# A strand and two helices against the thioesterase THEM4

## The target and its site

The target was acyl-coenzyme A thioesterase THEM4, from Actinomycetes; the sequence modelled may be a single domain of it. Enzymes of this class split acyl-coenzyme A into a free fatty acid and coenzyme A.

Target sequence: MICALRNFLDDVAAAAPDAATLVTLTDDLNRWAERLAESAVPERRQIFARRLDLPGRGQTMSPCFTPIAGDRETVTGTVTFGRYFLGGGGAVHGGAIPLLFDEVLGRLASSGGRAPARTAYLHTDFRSITPVGAELAVRAWFVSEQGRKRILRAELTHGDTLCAEAEGLFIELRPDQP

The site centered on a target strand running from Arg118 to Phe126. To one side lay a helix offering Pro98, Leu99, Asp102 and Glu103, with a glycine-rich stretch just before it. To the other lay a basic patch that included Arg148, Lys149 and Arg174.

The binder was a 66-residue miniprotein.

Starting design: MLILYVFGFKVELSRDEKGHKKLKVKPAIFPSDDDIDEDKFDESYGNIEEVLIYLSENFDDFFKNQ

Predicted complex (target, then binder):
């Protein structure tokens, strides 16, 4: 369902439908919304954005990172930003890139048998335009791990071009923290 | 430089000497990145993802006004 929704959002962002299509589409969306409302659950039982086992964590708010290789301290993989993330001139809007980095760094920071950690700061440096629709490479790695503090960095590249880079501080949660 | 306070986070939006955009986000209660006190962080309830989603909806406009 979520992969199809991502594709639909890309198509919505790219389309200029005629009036008849807009009416039909609106009616169809409203009918599905009514059917989904029958299955509404409390926040504590929400599955949207909570399925770490699904591609993109089962959500549409940020791009889907596909891991390819890694170990306890590194991860590499790919991402393609769909038209839904377009800012202008074929470029991904700058806000989508920090969302990607928080996802990638956070997953790495809490991986490898480590206790969960939460983002304390995130710094993003924008180096070049990030193209929509291009397959981009992501690399992330630990810089230091001392006590409860984990510092990680990541890079987003298109071919030989550095599009953006980030640094995040993550703090290990105590055993009784949510 | 633009400084925003959103959902208990301090957000700094700036450009470097070459004009490249920079974004820094941290809990507003910490004066610097080197002073992140773990016990005070434990008491914070902010979710950085909410801040980043908010920023993503308006990102380019923040730089146009600076």
């Amino acid at each position: 369902m979520i992969c199809a929704l991502r594709n639909f959002l890309d198509d919505v962002a790219a389309a200029a439908p005629d009036a008849a299509t807009l009416v039909t589409l609106t009616d169809d969306l409203n009918r599905w919304a009514e059917r989904l409302a029958e299955s509404a659950v409390p926040e504590r039982r929400q599955i949207f954005a909570r399925r770490l086992d699904l591609p993109g964590r089962g959500q549409t708010m940020s791009p889907c990172f596909t891991p390819i290789a890694g170990d306890r301290e590194t991860v590499t993989g790919t991402v393609t930003f769909g038209r839904y993330f377009l800012g202008g001139g074929g470029a991904v809007h700058g806000g989508a890139i920090p969302l990607l980095f928080d996802e990638v760094l956070g997953r790495l920071a809490s991986s490898g048998g480590r206790a969960p950690a939460r983002t304390a700061y995130l710094h993003t440096d924008f180096r070049s335009i990030t193209p929509v629709g291009a397959e981009l490479a992501v690399r992330a790695w630990f810089v230091s791990e001392q006590g409860r503090k984990r510092i990680l960095r990541a890079e987003l590249t298109h071919g030989d071009t550095l599009c953006a880079e980030a640094e995040g501080l993550f703090i290990e949660l105590r055993p009784d923290q949510p | 430089m633009l400084i925003l306070y959103v959902f208990g986070f301090k957000v700094e939006l700036s450009r470097d000497e070459k004009g490249h955009k920079k974004l820094k986000v941290k809990p507003a209660i910490f004066p610097s990145d080197d002073d992140i006190d773990e016990d005070k962080f434990d008491e914070s309830y902010g979710n950085i993802e909410e801040v980043l989603i908010y920023l993503s909806e308006n990102f380019d406009d923040f730089f146009k006004n600076q």

Its strand 3 (around Lys21 to Pro27) paired with the target strand, its helix 1 (around Glu38 to Asp42) faced the basic patch, and its helix 2 (around Ile48 to Ser56) lay against the target helix. Structures and outcomes alike were computed, not measured: each effect below rests on how a structure prediction model scored the interface. Whether any of these designs really binds is unknown. Every variant was built from the best design so far, which at first was the starting design.

## Helix 2 over the target helix

The first variant made one change, Glu49 to Val. Glu49 sat on helix 2, in a salt bridge with the target's Arg57 but close to the like charge of Glu103. The way I see it, the change was a predicted non-event for binding, and the starting design stayed in place. Val49 made only slight contact with the target's Leu99 and Asp102. Losing an attraction and a repulsion together may have roughly balanced out.

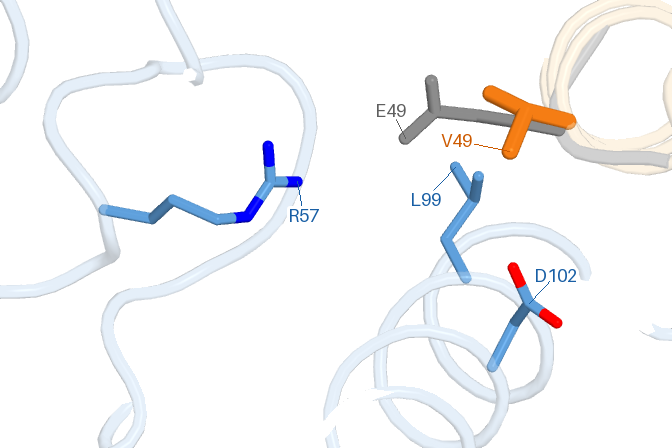
Close-up of Glu49 to Val, with the old side chain in gray, the new one in orange and the target's Arg57, Leu99 and Asp102 in blue. Here and below, any dashes link polar atoms that lie close in one sampled model; the description keeps to bonds found in a majority of the models.

The next variant carried Leu52 to Pro, further along helix 2. Leu52 nestled against the target's Pro98, Leu99, Asp102 and Leu122. A note on this change: predicted binding went down, and by a large margin, so it was dropped. The model gave no reliable placement for the variant, so its contacts can't be read. Proline tends to break helices, which is the likely cause.

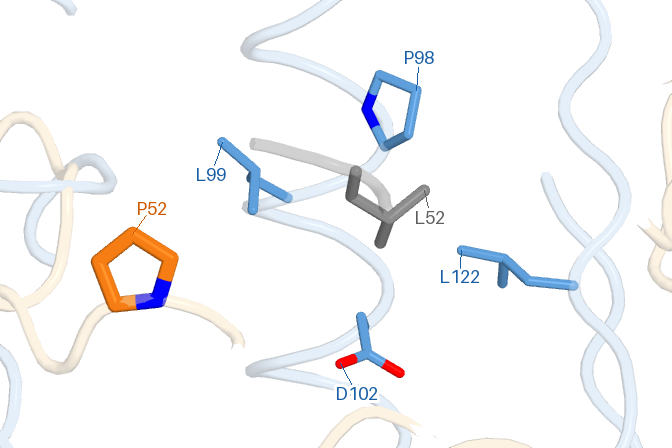
Close-up of Leu52 to Pro, laid onto the earlier design's pose, with the target's Pro98, Leu99, Asp102 and Leu122.

## Helix 1 and the loop before it

Asp42 to Glu came next, on helix 1. Asp42 formed salt bridges with the target's Arg148 and Arg174 and a hydrogen bond with Gln177. The predicted outcome for this change was no difference in affinity, and the starting design was kept. Glu42 held both salt bridges and still lay against Gln177, though without the hydrogen bond. The same negative charge on a slightly longer side chain probably served this basic patch equally well.

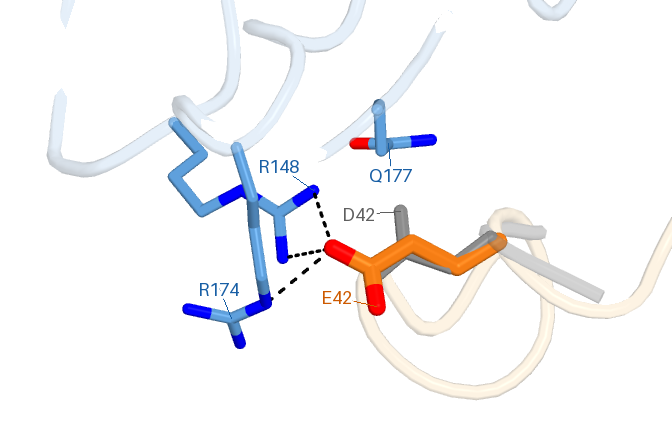
Close-up of Asp42 to Glu, with the target's Arg148, Arg174 and Gln177.

Then came Ile36 to Val, in the loop leading into helix 1. Ile36 hydrogen-bonded to the target's Lys149 through its backbone and rested its side chain on Leu169. Carrying Val36, the binder was predicted to attach with equal firmness, and the change was not kept. Both contacts survived, as one might expect when one branched, apolar side chain replaces another.

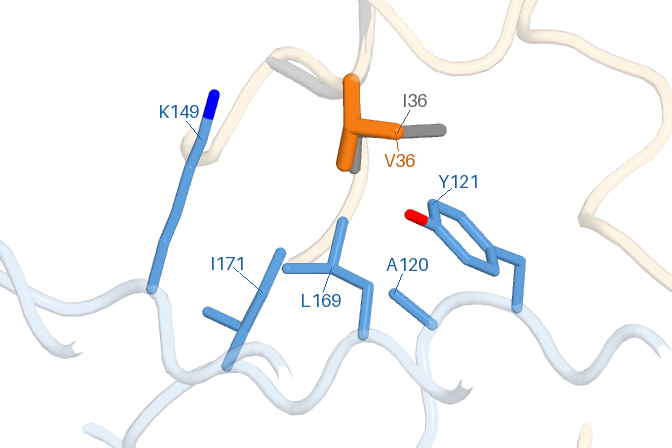
Close-up of Ile36 to Val, with the target's Tyr121, Lys149, Leu169 and neighboring residues.

## The end of strand 3

This variant made two changes, Lys26 to Leu and Glu57 to Gln. Lys26, near the end of strand 3, lay against the target's Tyr121; Glu57, on helix 2, had no steady target contact. With both on the binder, predicted binding was up against the best design so far, and the pair was carried forward. Leu26 touched Ala120 and Tyr121 only lightly, and Gln57 still had no steady contact. Elsewhere, Phe59 gave up its contacts with Gly94, Gly95 and Phe126, while Phe63 and Lys64 reached Gly94 and Gly87. An apolar side chain may suit Tyr121 better than a charged one, but the two changes were never separated.

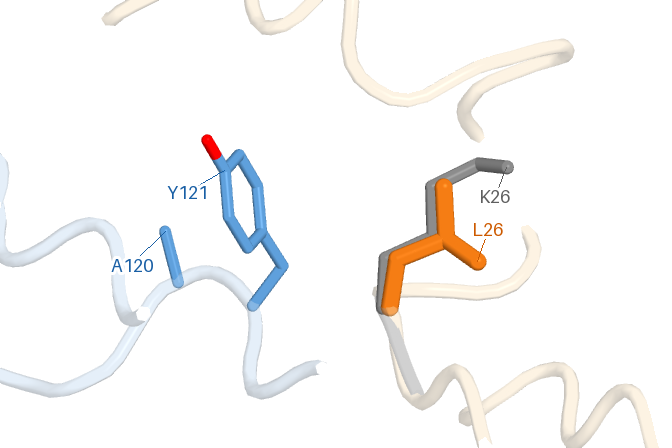
Close-up of Lys26 to Leu, with the target's Ala120 and Tyr121.

## Both helices and the loop between them

Next, Glu38 to Leu was paired with Glu49 to Ala. Glu38, on helix 1, lay against the target's Arg148 and Lys149; Glu49 again bridged to Arg57 near Glu103. As I see it, the pair was a predicted non-event for binding, and it was left behind. Leu38 kept its neighbors and added Ile171, while Ala49 barely met Leu99 and Asp102. Leucine's apolar bulk may have made up for the lost charge at position 38, though the pairing hides each separate effect.

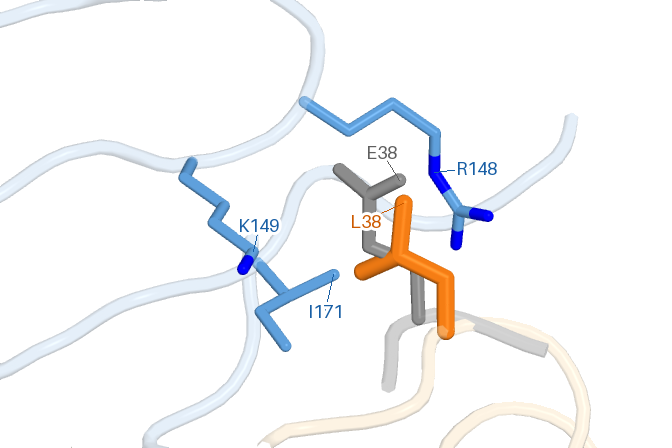
Close-up of Glu38 to Leu, with the target's Arg148, Lys149 and Ile171.

The following variant changed Ser44 to Phe, in the loop joining the two helices. Ser44 made only slight contact with the target's Arg118. A note on this one: predicted binding went up, and Phe44 joined the best design so far. Its backbone hydrogen-bonded to Arg118, and Val25 gained a backbone hydrogen bond to His123, while Phe41 let go of Thr119. No target contact was seen for the new ring itself, so the contacts only partly explain the gain.

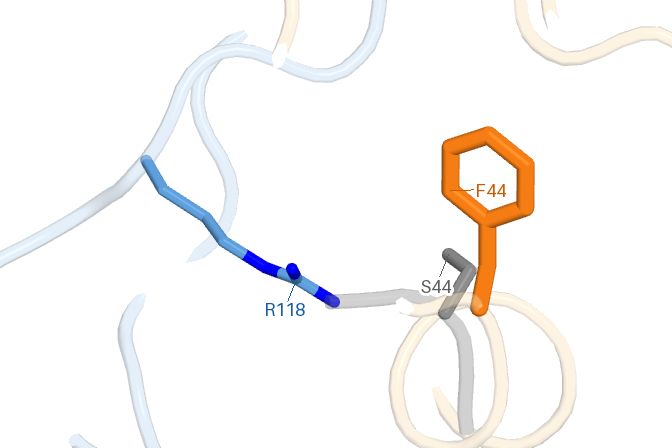
Close-up of Ser44 to Phe, with the target's Arg118.

## Helix 2 and the loop that follows

Ile53 to Thr was tried on helix 2, where Ile53 lay against the target's Leu99. The predicted outcome here was no shift in affinity, and isoleucine stayed. Thr53 made faint contact with Met61 and Leu99. The position seems to have contributed little, since a smaller, more polar side chain cost nothing visible.

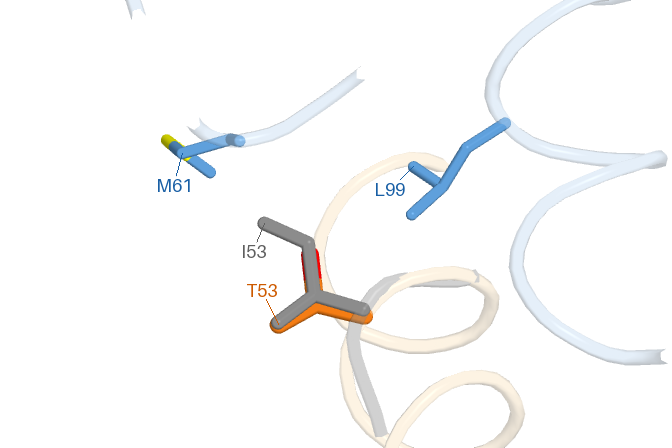
Close-up of Ile53 to Thr, with the target's Met61 and Leu99.

Leu52 to Phe was then combined with Phe59 to Leu. Leu52 touched the target's Pro98, Leu99, Asp102 and Leu122; Phe59, in the loop after helix 2, touched Gly94, Gly95 and Phe126. Carrying both, the binder was predicted to attach just as firmly as before, and neither change was kept. Each new side chain met the same target residues as the old one, which fits a swap between apolar groups.

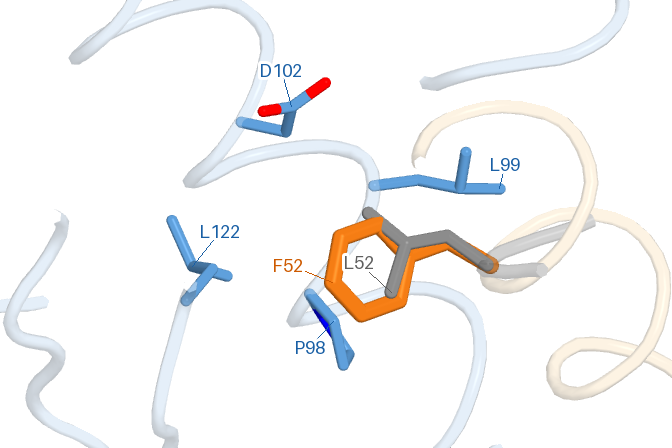
Close-up of Leu52 to Phe, with the target's Pro98, Leu99, Asp102 and Leu122.

Glu49 to Arg reversed the charge at a position that had bridged to the target's Arg57 beside Glu103. With Arg49 on the binder, predicted binding was flat against the best design so far, which stood. Arg49 now bridged to Asp102 and Glu103 but sat near the like charge of Arg57. The site offers both charges here, so one attraction probably replaced another.

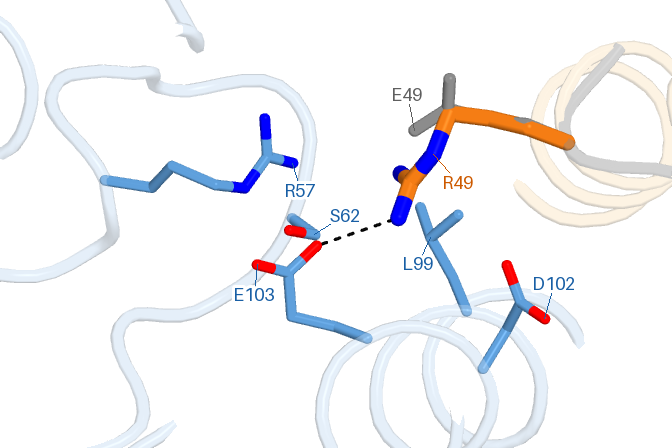
Close-up of Glu49 to Arg, with the target's Arg57, Leu99, Asp102 and Glu103.

## Strand 3 and helix 1 together

Lys21 to Tyr was made alongside Glu38 to Met. Lys21, on strand 3, paired with the target's Phe126 through the backbone and lay against it; Glu38 lay against Arg148, Lys149 and Ile171. To my eye, the pair was a predicted loss for binding, and it was set aside. Both new residues kept those contacts, but Val25 and Ile36 lost backbone hydrogen bonds to His123 and Lys149. Those losses may account for the drop; which change caused them can't be told.

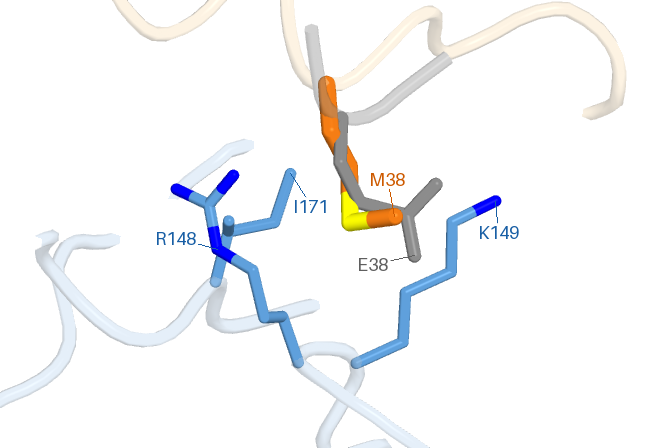
Close-up of Glu38 to Met, with the target's Arg148, Lys149 and Ile171.

Phe41 to Glu followed, on helix 1. Phe41 covered the target's Arg118, Ala120 and Ile171, with a backbone hydrogen bond to Arg118. A note on this change: predicted binding went down, and phenylalanine stayed. Glu41 did gain a salt bridge with Arg118 and still lay against Ala120 and Ile171. A charged group is probably a poor partner for those two apolar residues, and the new bridge did not make up for it.

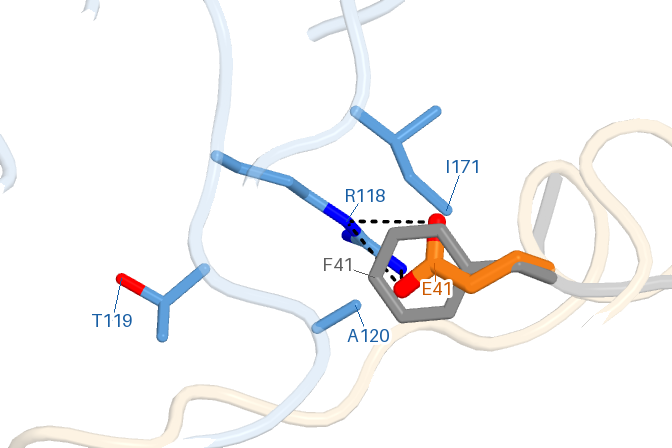
Close-up of Phe41 to Glu, with the target's Arg118, Thr119, Ala120 and Ile171.

## The end of strand 3 again

Pro27 to Ser came next, beside position 26. Pro27 lay against the target's Ala120. For this change the predicted outcome was a gain of affinity, and Ser27 was carried forward. It formed a backbone-to-backbone hydrogen bond with Ala120. Proline lacks the backbone N–H that strands use in pairing, so restoring it is the likely reason. Leu26 also settled against Tyr121, although Phe41 lost its backbone hydrogen bond to Arg118.

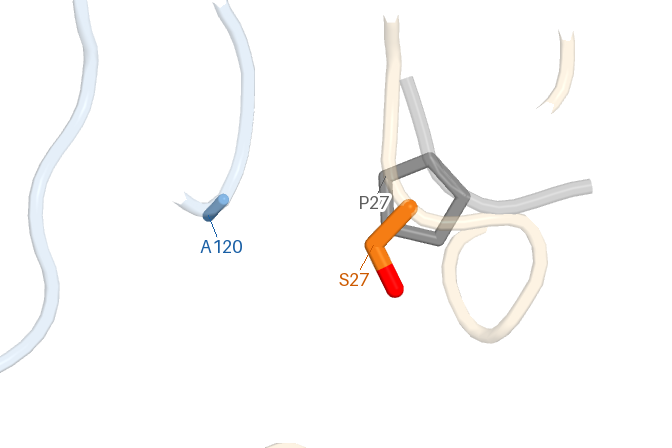
Close-up of Pro27 to Ser, with the target's Ala120.

The next variant changed Leu26 to Phe, where leucine lay against the target's Tyr121. Carrying Phe26, the binder was predicted to attach less firmly, and leucine was retained. Phe26 turned up against His123 instead, and Phe30 and Ile36 lost contacts with Ile171 and Lys149. The larger ring may simply not have fitted in leucine's place.

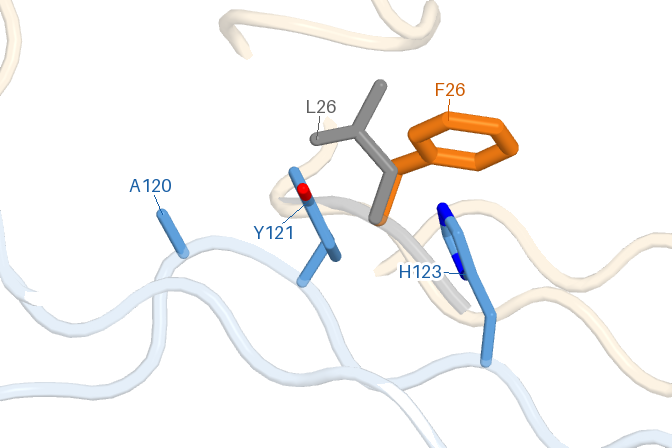
Close-up of Leu26 to Phe, with the target's Ala120, Tyr121 and His123.

Another variant paired Leu26 to His with Glu49 to Arg. Leu26 lay against Tyr121; Glu49 bridged to Arg57 and touched Leu99, near Asp102 and Glu103. With both on the binder, predicted binding was down against the best design so far, so neither was kept. His26 still met Tyr121, and Arg49 swapped its salt bridge to Asp102 and Glu103. Since Glu49 to Arg had been neutral alone in an earlier background, the more polar histidine is the likelier culprit, but this is not proven.

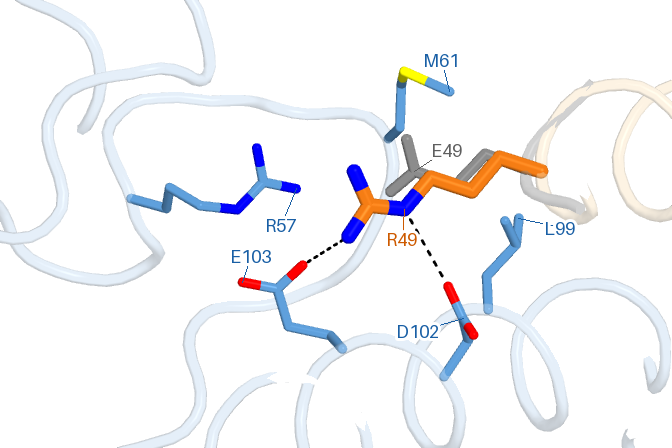
Close-up of Glu49 to Arg, with the target's Arg57, Met61, Leu99, Asp102 and Glu103.

## The best design overall

The best design was the one that gained Ser27, on top of Leu26, Gln57 and Phe44. It was predicted to bind far better than the starting design, with a confidently modelled interface.

Final design: MLILYVFGFKVELSRDEKGHKKLKVLSAIFPSDDDIDEDKFDEFYGNIEEVLIYLSQNFDDFFKNQ

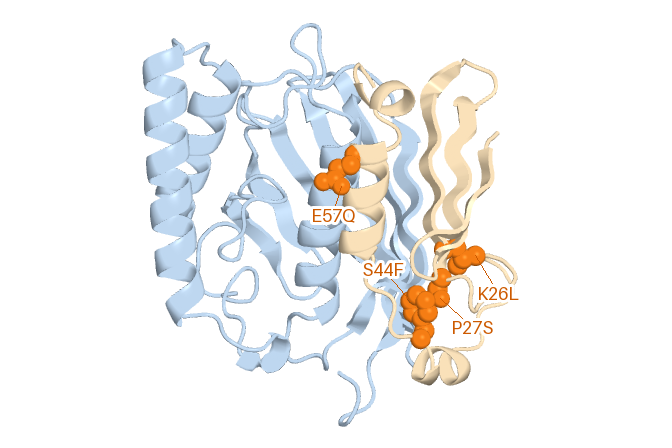
The whole final complex, with the target in pale blue, the binder in pale orange and the side chains that differ from the start as orange spheres.

## What this target wants from a binder

The predictions favor a strand that pairs cleanly with the target strand. At position 27 that meant serine, not proline. At position 26, leucine beside Tyr121 looked best: phenylalanine did worse, as did histidine in a paired change, and leucine's own gain over lysine arrived together with Glu57 to Gln.

On helix 1, position 41 should stay aromatic and apolar over Ala120 and Ile171, not acidic. Position 42 suits a negative charge facing Arg148 and Arg174, and aspartate and glutamate served equally; Asp39, never varied, faced the same arginines. Position 44 favored phenylalanine over serine, for reasons the contacts leave partly open.

On helix 2, position 52 wants an apolar side chain against Pro98 and Leu99. Leucine worked, phenylalanine was tolerated in a paired change, and proline should be avoided. Position 49 was forgiving when changed alone, and so were the single changes tried at 36 and 53. Position 38 remains unsettled, because leucine and methionine there were tested only alongside other changes.